# A minibinder against a bacterial 3-oxoacyl-(acyl-carrier protein) reductase

An arginine stood on a loop in the middle of the binding site, offering a positive charge, a long stem to lie against and a backbone open to hydrogen bonding. It belonged to the target, a bacterial 3-oxoacyl-(acyl-carrier protein) reductase. All structures and binding changes described here came from computational prediction, not laboratory measurement.

Target sequence: MSGLENRTALITGGASGIGAASAALMSARGARVVVADLGEGAPPEGGRAERLDVTDAEAVTDLLDRLAAEGWLPDILVNSAGMREFADPLEIAEADWLRILNVNLNGTFNVAQGVARRLRDTGRSGAIVNVASTSGLLASEGRAAYVSAKHGVVGLTKQLSLDLGPLGIRVNAVAPGVIRTPMTEMYFSDPDMSDRLRRAYPLGRAGAPEEVAEVIAFLASDLARYVTGAVVPVDGGYTAGRRK

Starting binder, 93 residues: MTKKQKRRLRHRLEQFLNELYDLQEFYDPDDNKIPVPSEALKIIFAGIPVDDHEEIQDFAKSLGDRTLKELVEATREFLELVDKMDDDDDDDR

Modelled complex:
Amino acid sequence: MSGLENRTALITGGASGIGAASAALMSARGARVVVADLGEGAPPEGGRAERLDVTDAEAVTDLLDRLAAEGWLPDILVNSAGMREFADPLEIAEADWLRILNVNLNGTFNVAQGVARRLRDTGRSGAIVNVASTSGLLASEGRAAYVSAKHGVVGLTKQLSLDLGPLGIRVNAVAPGVIRTPMTEMYFSDPDMSDRLRRAYPLGRAGAPEEVAEVIAFLASDLARYVTGAVVPVDGGYTAGRRK
Amino acid sequence: MTKKQKRRLRHRLEQFLNELYDLQEFYDPDDNKIPVPSEALKIIFAGIPVDDHEEIQDFAKSLGDRTLKELVEATREFLELVDKMDDDDDDDR
Repeated sequence: MSGLENRTALITGGASGIGAASAALMSARGARVVVADLGEGAPPEGGRAERLDVTDAEAVTDLLDRLAAEGWLPDILVNSAGMREFADPLEIAEADWLRILNVNLNGTFNVAQGVARRLRDTGRSGAIVNVASTSGLLASEGRAAYVSAKHGVVGLTKQLSLDLGPLGIRVNAVAPGVIRTPMTEMYFSDPDMSDRLRRAYPLGRAGAPEEVAEVIAFLASDLARYVTGAVVPVDGGYTAGRRK
Repeated sequence: MTKKQKRRLRHRLEQFLNELYDLQEFYDPDDNKIPVPSEALKIIFAGIPVDDHEEIQDFAKSLGDRTLKELVEATREFLELVDKMDDDDDDDR
């Protein structure tokens, strides 16, 4: 069993969804976990919860300095904070466009930069896992800002893997497909949804947050020590090709 | 509402929108009426003083039997309303 003993993981967007599932799994595998989110949620037992707006570079700096001073500097980062919006590209307001890019792309960079600087300055290795999306690999109508931001996250993942590899810092992404949550669970029981899922997804269903978390934990672990710059679809086969 | 409660509600509504946006790939947003699950409402409004705010009560009543597009529109309109609601109690502490 791959353990994360003696690792400290910072998980942005960790109060819900994939972030929360990742926090729970990494804690169960022996990591100390810091959950950083704008929302409130309990951290795993023995972990910490912090309020963080990833778009606020000073707040990121302040948090990481506090964590470092307390012996909690992360050597695993999961960038799971994100924001969606749909709009006709001819109607989306500039402020909404910028907000989507800022949260998804700039926020990912802010935290990755902050963690990587401190690992460099202390001579420590580490792992970064960015949560992209199938929207970072393909496009869909009405999602121009989100698709652009998530493609940017894929590009950033590849670039940082090259720049940070000499420091012993691996950088990878997951690209999840549709993931069911408690808020939307009942929609996945709808026969019309089931038919659409079977047509679009070779595995015929939505994924669970825990299924994405397993891939994230693998990428963060020493089992993935030769894996960097990868973008791993966790999407039930959605992006593998066209279905008839 | 306090500033903290307002930020909390706003964040949860944005989470709800994110999840509705994903359903758009599978539902025709104009065609099927879909209910808002009671579990979603519990998550959104946990720790929020719903009884003190008619605007919140009105939003909750508006969610019956809507298409996905109508749910998204109602939720976005409510987010704008939340941004305009008074939160001045934080400055008095």

That arginine was R84, and the binder's first helix ran past it. Throughout, a letter with a number denotes a target residue, while binder residues go by position. Each variant was made from the working design, the best so far, and compared with it. Edits came in groups, so explanations are inferences.

## The first helix, from E40 to R84

H to Y at position 11, with D to N at position 22, was predicted to boost binding. The histidine had rested on G39; the tyrosine also reached L38 and hydrogen-bonded to S16. The neutral asparagine stayed against R84 but gave up salt bridges to R84 and R143, so the tyrosine's reach plausibly outweighed that loss. Both edits were kept.

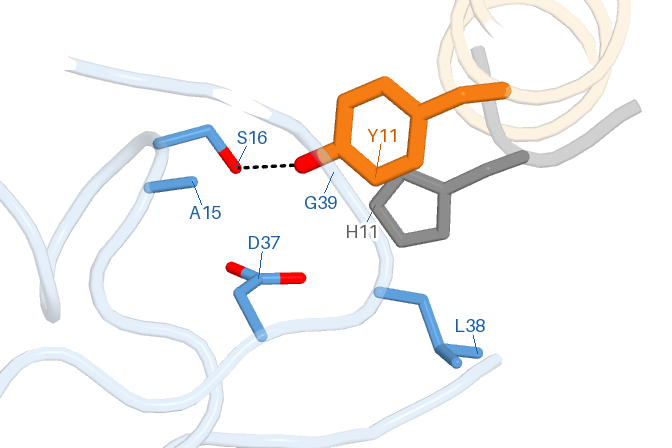
H to Y at binder position 11 near S16, L38 and G39, with the old side chain gray, the new one orange and target residues blue. Dashes in these pictures mark polar contacts in a single prediction; only those that persist from model to model count as bonds in the text.

Predicted affinity rose with K to R at position 4, R to Q at position 8 and N to D at position 18. The salt bridge to E40 passed from position 8 to position 4. The aspartate preserved the asparagine's hydrogen bond to the R84 backbone and added a salt bridge, restoring an acidic partner for that arginine. This became the working design.

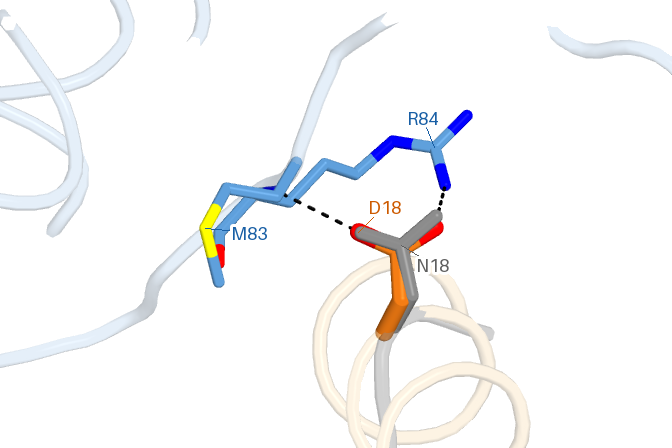
N to D at binder position 18, beside M83 and R84.

## The middle of the site, around F86 and R143

A variant combining E to A at position 19, E to Y at position 25 and R to L at position 76 scored below the working design. Alanine could not hydrogen-bond to T181, tyrosine replaced a salt bridge to R143 with hydrogen bonds to S135 and R143, and leucine lost the bridge to D96. The tyrosine's contacts apparently did not repay the removal of these charged groups.

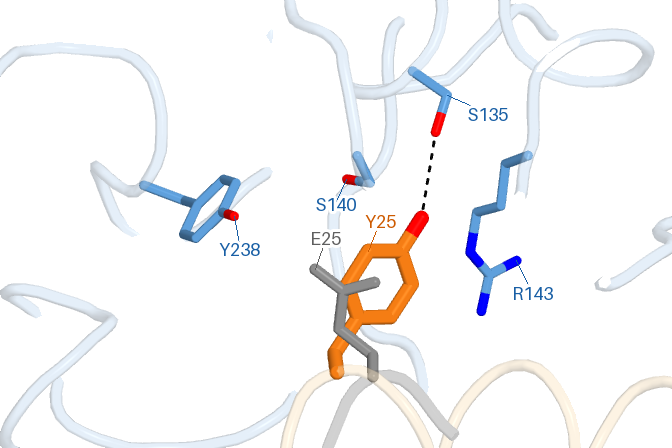
E to Y at binder position 25, among S135, S140, R143 and Y238.

F to I at position 16 and Q to W at position 24 were predicted to diminish binding sharply. The new residues still touched M183 and F86, respectively, but positions 37, 40 and 43 lost contacts with Y187, M183 and P182. The altered shapes may have shifted how the binder sat, though the contacts did not fully explain so large a drop.

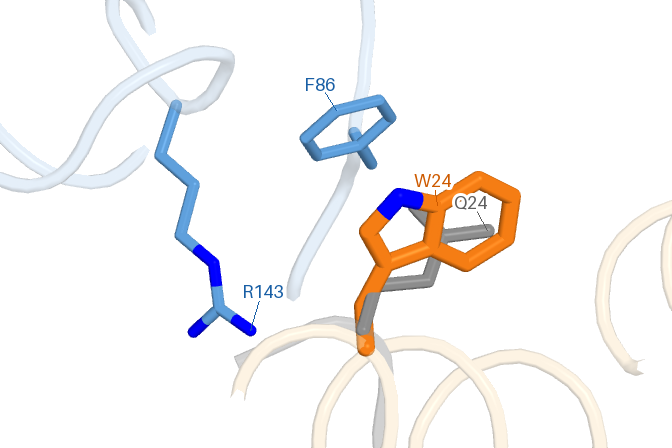
Q to W at binder position 24, with F86 and R143.

D to E at position 18, paired with Y to I at position 21, underperformed in silico. The longer acid reached M83 but lost its salt bridge to R84, and isoleucine, unlike the broad tyrosine ring, no longer lay against that arginine. Hydrogen bonds to S16 and T181 also disappeared.

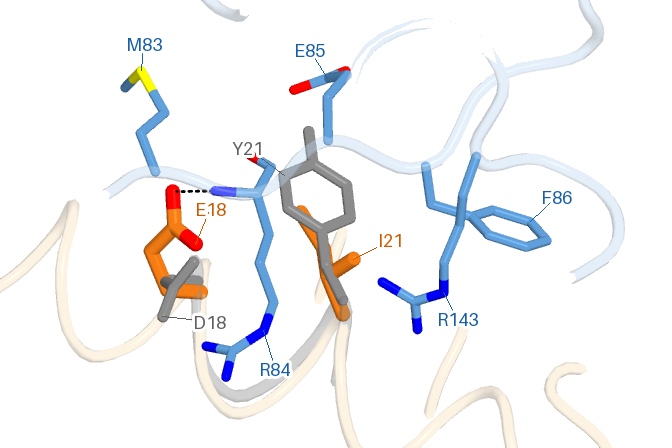
Y to I at binder position 21 and D to E at position 18, near R84, E85 and F86.

Predicted affinity fell with E to L at position 14, D to E at position 18, Q to I at position 24 and V to A at position 36. This time the glutamate retained the bridge to R84, so a broken bridge there could not explain both results. Position 14 lost its own bridge to R99, while positions 24 and 36 changed little in their contacts. The working design stayed as it was.

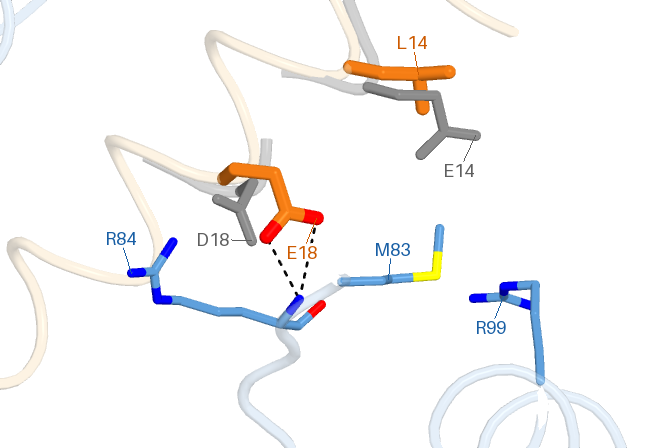
D to E at binder position 18 and E to L at position 14, with M83, R84 and R99.

N to D at position 22, Q to L at position 24, D to E at position 28 and P to S at position 37 together outperformed the working design in silico. The restored aspartate bridged R84 and R143 and touched V178. Leucine gave the F86 ring a nonpolar partner, and the longer acid at position 28 reached R196. Serine kept M186 but let go of Y187. All four edits were carried forward.

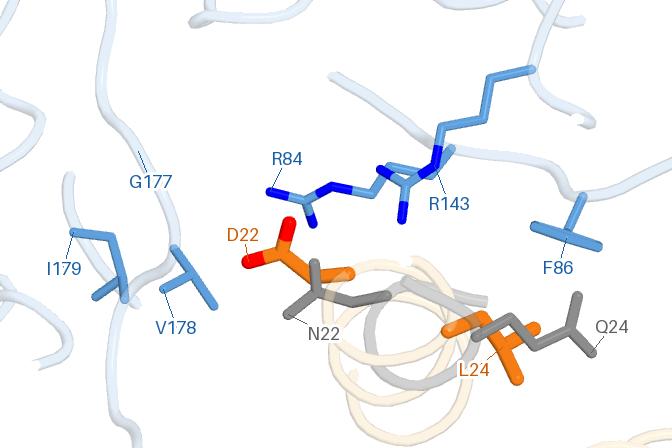
N to D at binder position 22 and Q to L at position 24, near R84, F86, R143 and V178.

## The T181 to M186 stretch and its neighbors

With E to A at position 19 and Y to M at position 27, the binder was predicted to bind worse. Methionine found M193, but alanine again forfeited the hydrogen bond to T181, whose hydroxyl needs a polar partner within reach.

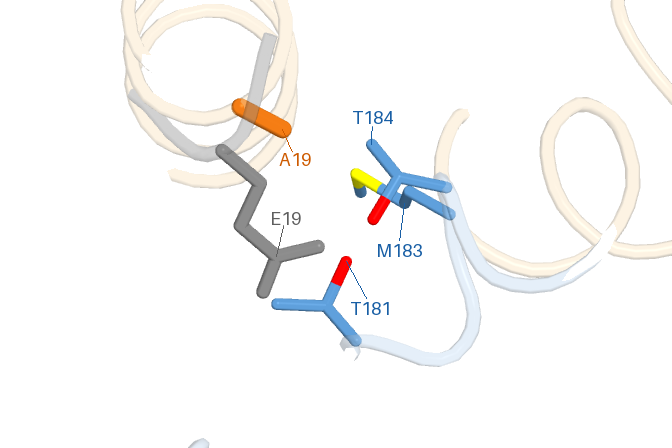
E to A at binder position 19, facing T181, M183 and T184.

The variant with E to M at position 14, Q to V at position 15 and E to L at position 19 scored below the working design. Leucine filled the space against T181, M183 and T184, yet could not hydrogen-bond. Valine likewise lost the bond to S16, and methionine found no lasting partner. Nonpolar bulk seemed a poor substitute beside these hydroxyls.

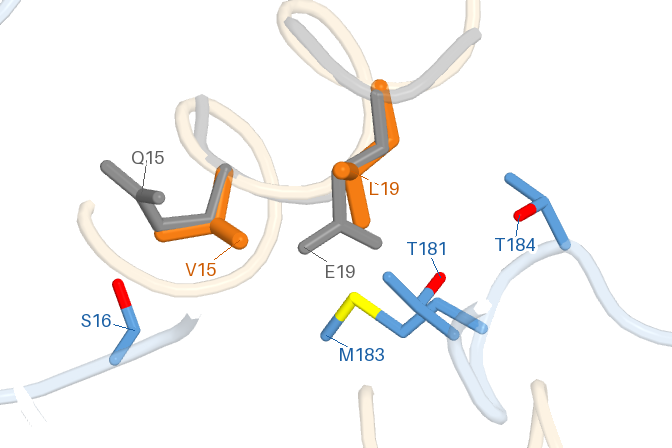
E to L at binder position 19 and Q to V at position 15, with S16, T181, M183 and T184.

Q to S at position 15 and D to E at position 22 were predicted to diminish binding. Serine, probably too short, lost the hydrogen bond to S16. Glutamate held R84 but no longer engaged R143, suggesting that length mattered as well as charge.

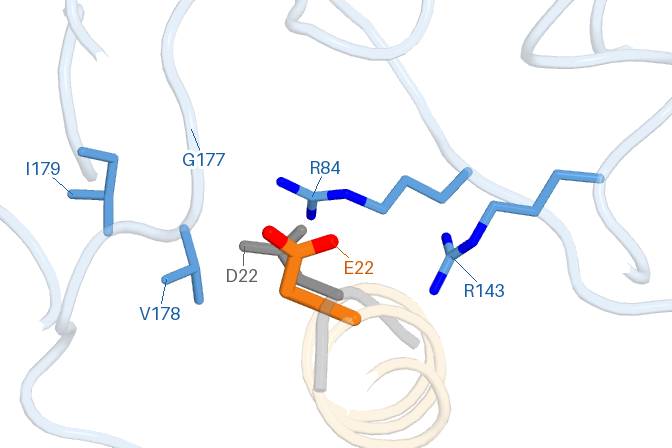
D to E at binder position 22, near R84, R143 and V178.

Q to E at position 8, D to E at position 31 and A to E at position 40 underperformed in silico. Position 8 now placed a negative charge beside E40, a likely repulsion. Position 31 kept its bridge to R196. Position 40 gained a hydrogen bond to the M186 backbone, but brought charge against methionines.

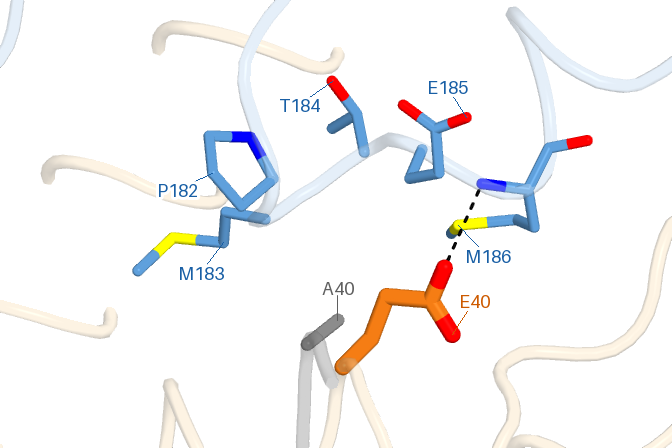
A to E at binder position 40, beside P182, M183 and M186.

Predicted affinity was essentially unchanged by R to K at position 4, E to Q at position 19 and I to L at position 43. Lysine lost the bridge to E40, while leucine covered P182 and M183 as isoleucine had. Glutamine preserved the bond to T181, hinting that hydrogen bonding mattered more than charge there. The edits were not adopted.

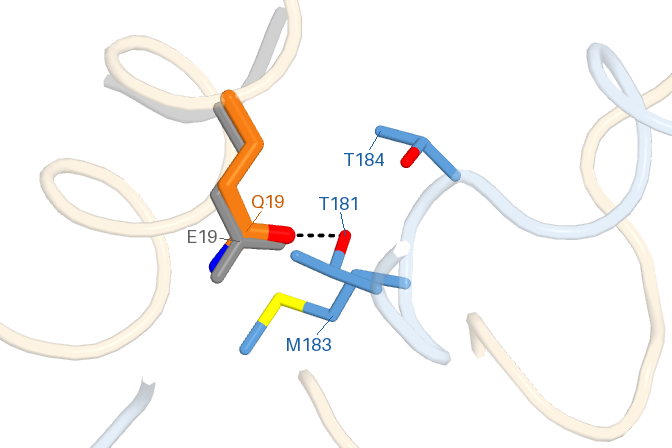
E to Q at binder position 19, with T181, M183 and T184.

## The binder's long loop and the flanks of the site

N to K at position 32, with L to V at position 71, was predicted to bind better. The asparagine had hydrogen-bonded to D190 and D192; lysine answered this acidic patch with a salt bridge to D190. The smaller valine drew back from Y187, which position 20 now touched, and positions 16 and 19 gained contact with T184. This became the working design.

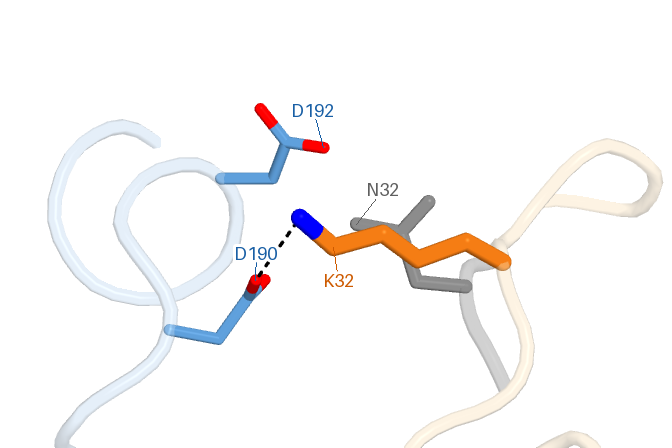
N to K at binder position 32, near D190 and D192.

Predicted affinity fell with Q to R at position 8, Y to N at position 21 and I to E at position 43. Arginine exchanged a hydrogen bond to E40 for a salt bridge. Asparagine, however, lost the ring's packing on R84, E85 and F86, and glutamate set a charge against nonpolar P182 and M183.

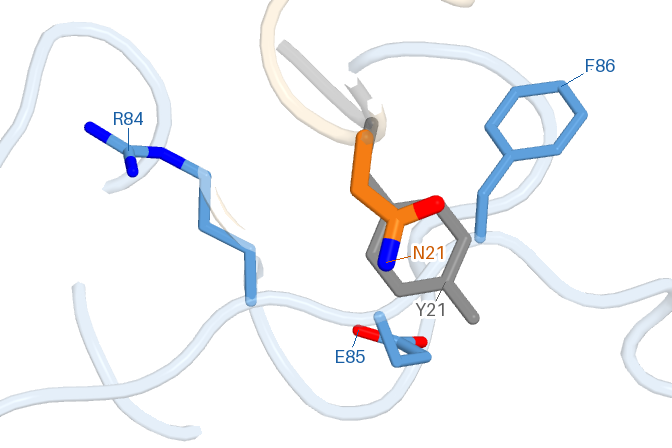
Y to N at binder position 21, beside R84, E85 and F86.

D to L at position 22, F to T at position 26, P to L at position 35 and L to M at position 68 scored far below the working design. Leucine could not form the salt bridge to R84. The phenylalanine had nestled among M193, R196, L197 and Y201, whereas threonine reached only M193. Positions 35 and 68 changed little. Since an earlier variant had tolerated a neutral position 22, the missing ring was the likelier main cause.

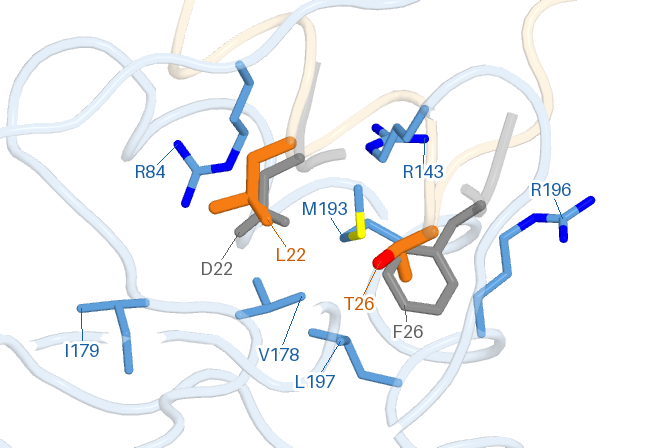
F to T at binder position 26 and D to L at position 22, with R84, V178, M193, R196 and L197.

Y to F at position 11 and I to G at position 34 were predicted to diminish binding. Phenylalanine still lay on D37, L38 and G39 but lacked the hydroxyl that had bonded to S16 and D37. Glycine abandoned M186, Y187 and D190, and may have loosened the loop. Neither edit was kept.

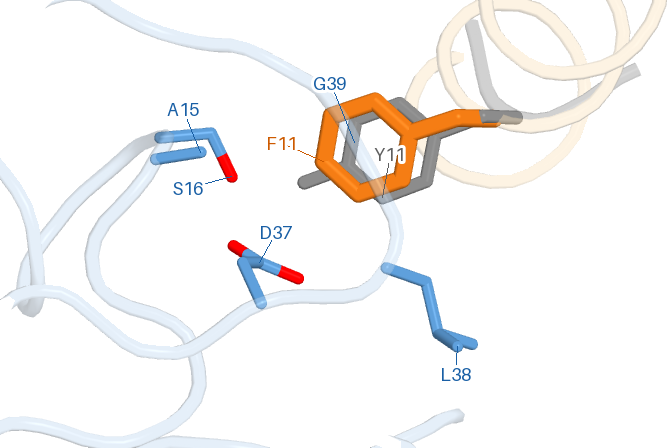
Y to F at binder position 11, among A15, S16, D37, L38 and G39.

## The interface as a whole

The best design overall was the one that introduced lysine at position 32 and valine at position 71. It scored far above the starting binder, with a confidently predicted interface.

Final sequence: MTKRQKRQLRYRLEQFLDELYDLLEFYEPDDKKIPVSSEALKIIFAGIPVDDHEEIQDFAKSLGDRTLKEVVEATREFLELVDKMDDDDDDDR

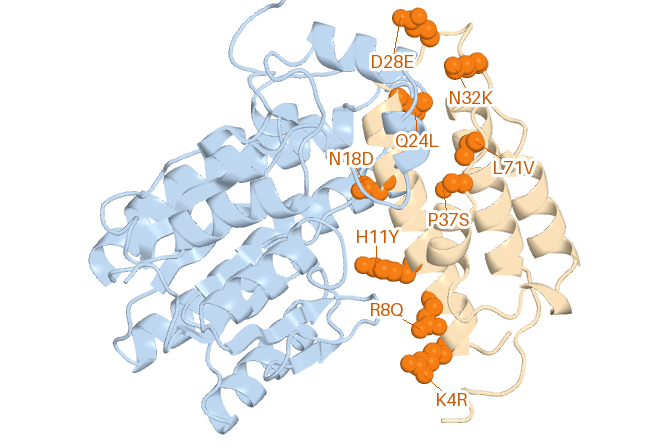
The final complex, with the target pale blue, the binder pale orange and side chains that differ from the start as orange spheres.

The predictions favored a first helix that supplied R84 with short acids at positions 18 and 22 and a tyrosine ring at position 21. They also favored hydrogen-bonding partners for the target's hydroxyls: tyrosine at position 11 and glutamine at position 15 for S16, and glutamate or glutamine at position 19 for T181.

Nonpolar surfaces were best matched by phenylalanine at position 26 in the hollow around M193 and L197, leucine at position 24 on F86, and hydrophobic residues at positions 16, 34, 40 and 43 along P182 to Y187. At the edges, the preferred charges were complementary, with arginine at position 4 for E40, an acid at position 31 for R196 and lysine at position 32 for D190.

Although no edit was tested alone, the predictions argued against shrinking the aromatic anchors, lengthening the acids beside R84, placing tryptophan at position 24, stripping polar groups from positions 11, 15 and 19, and putting acids next to E40 or on the methionine patch.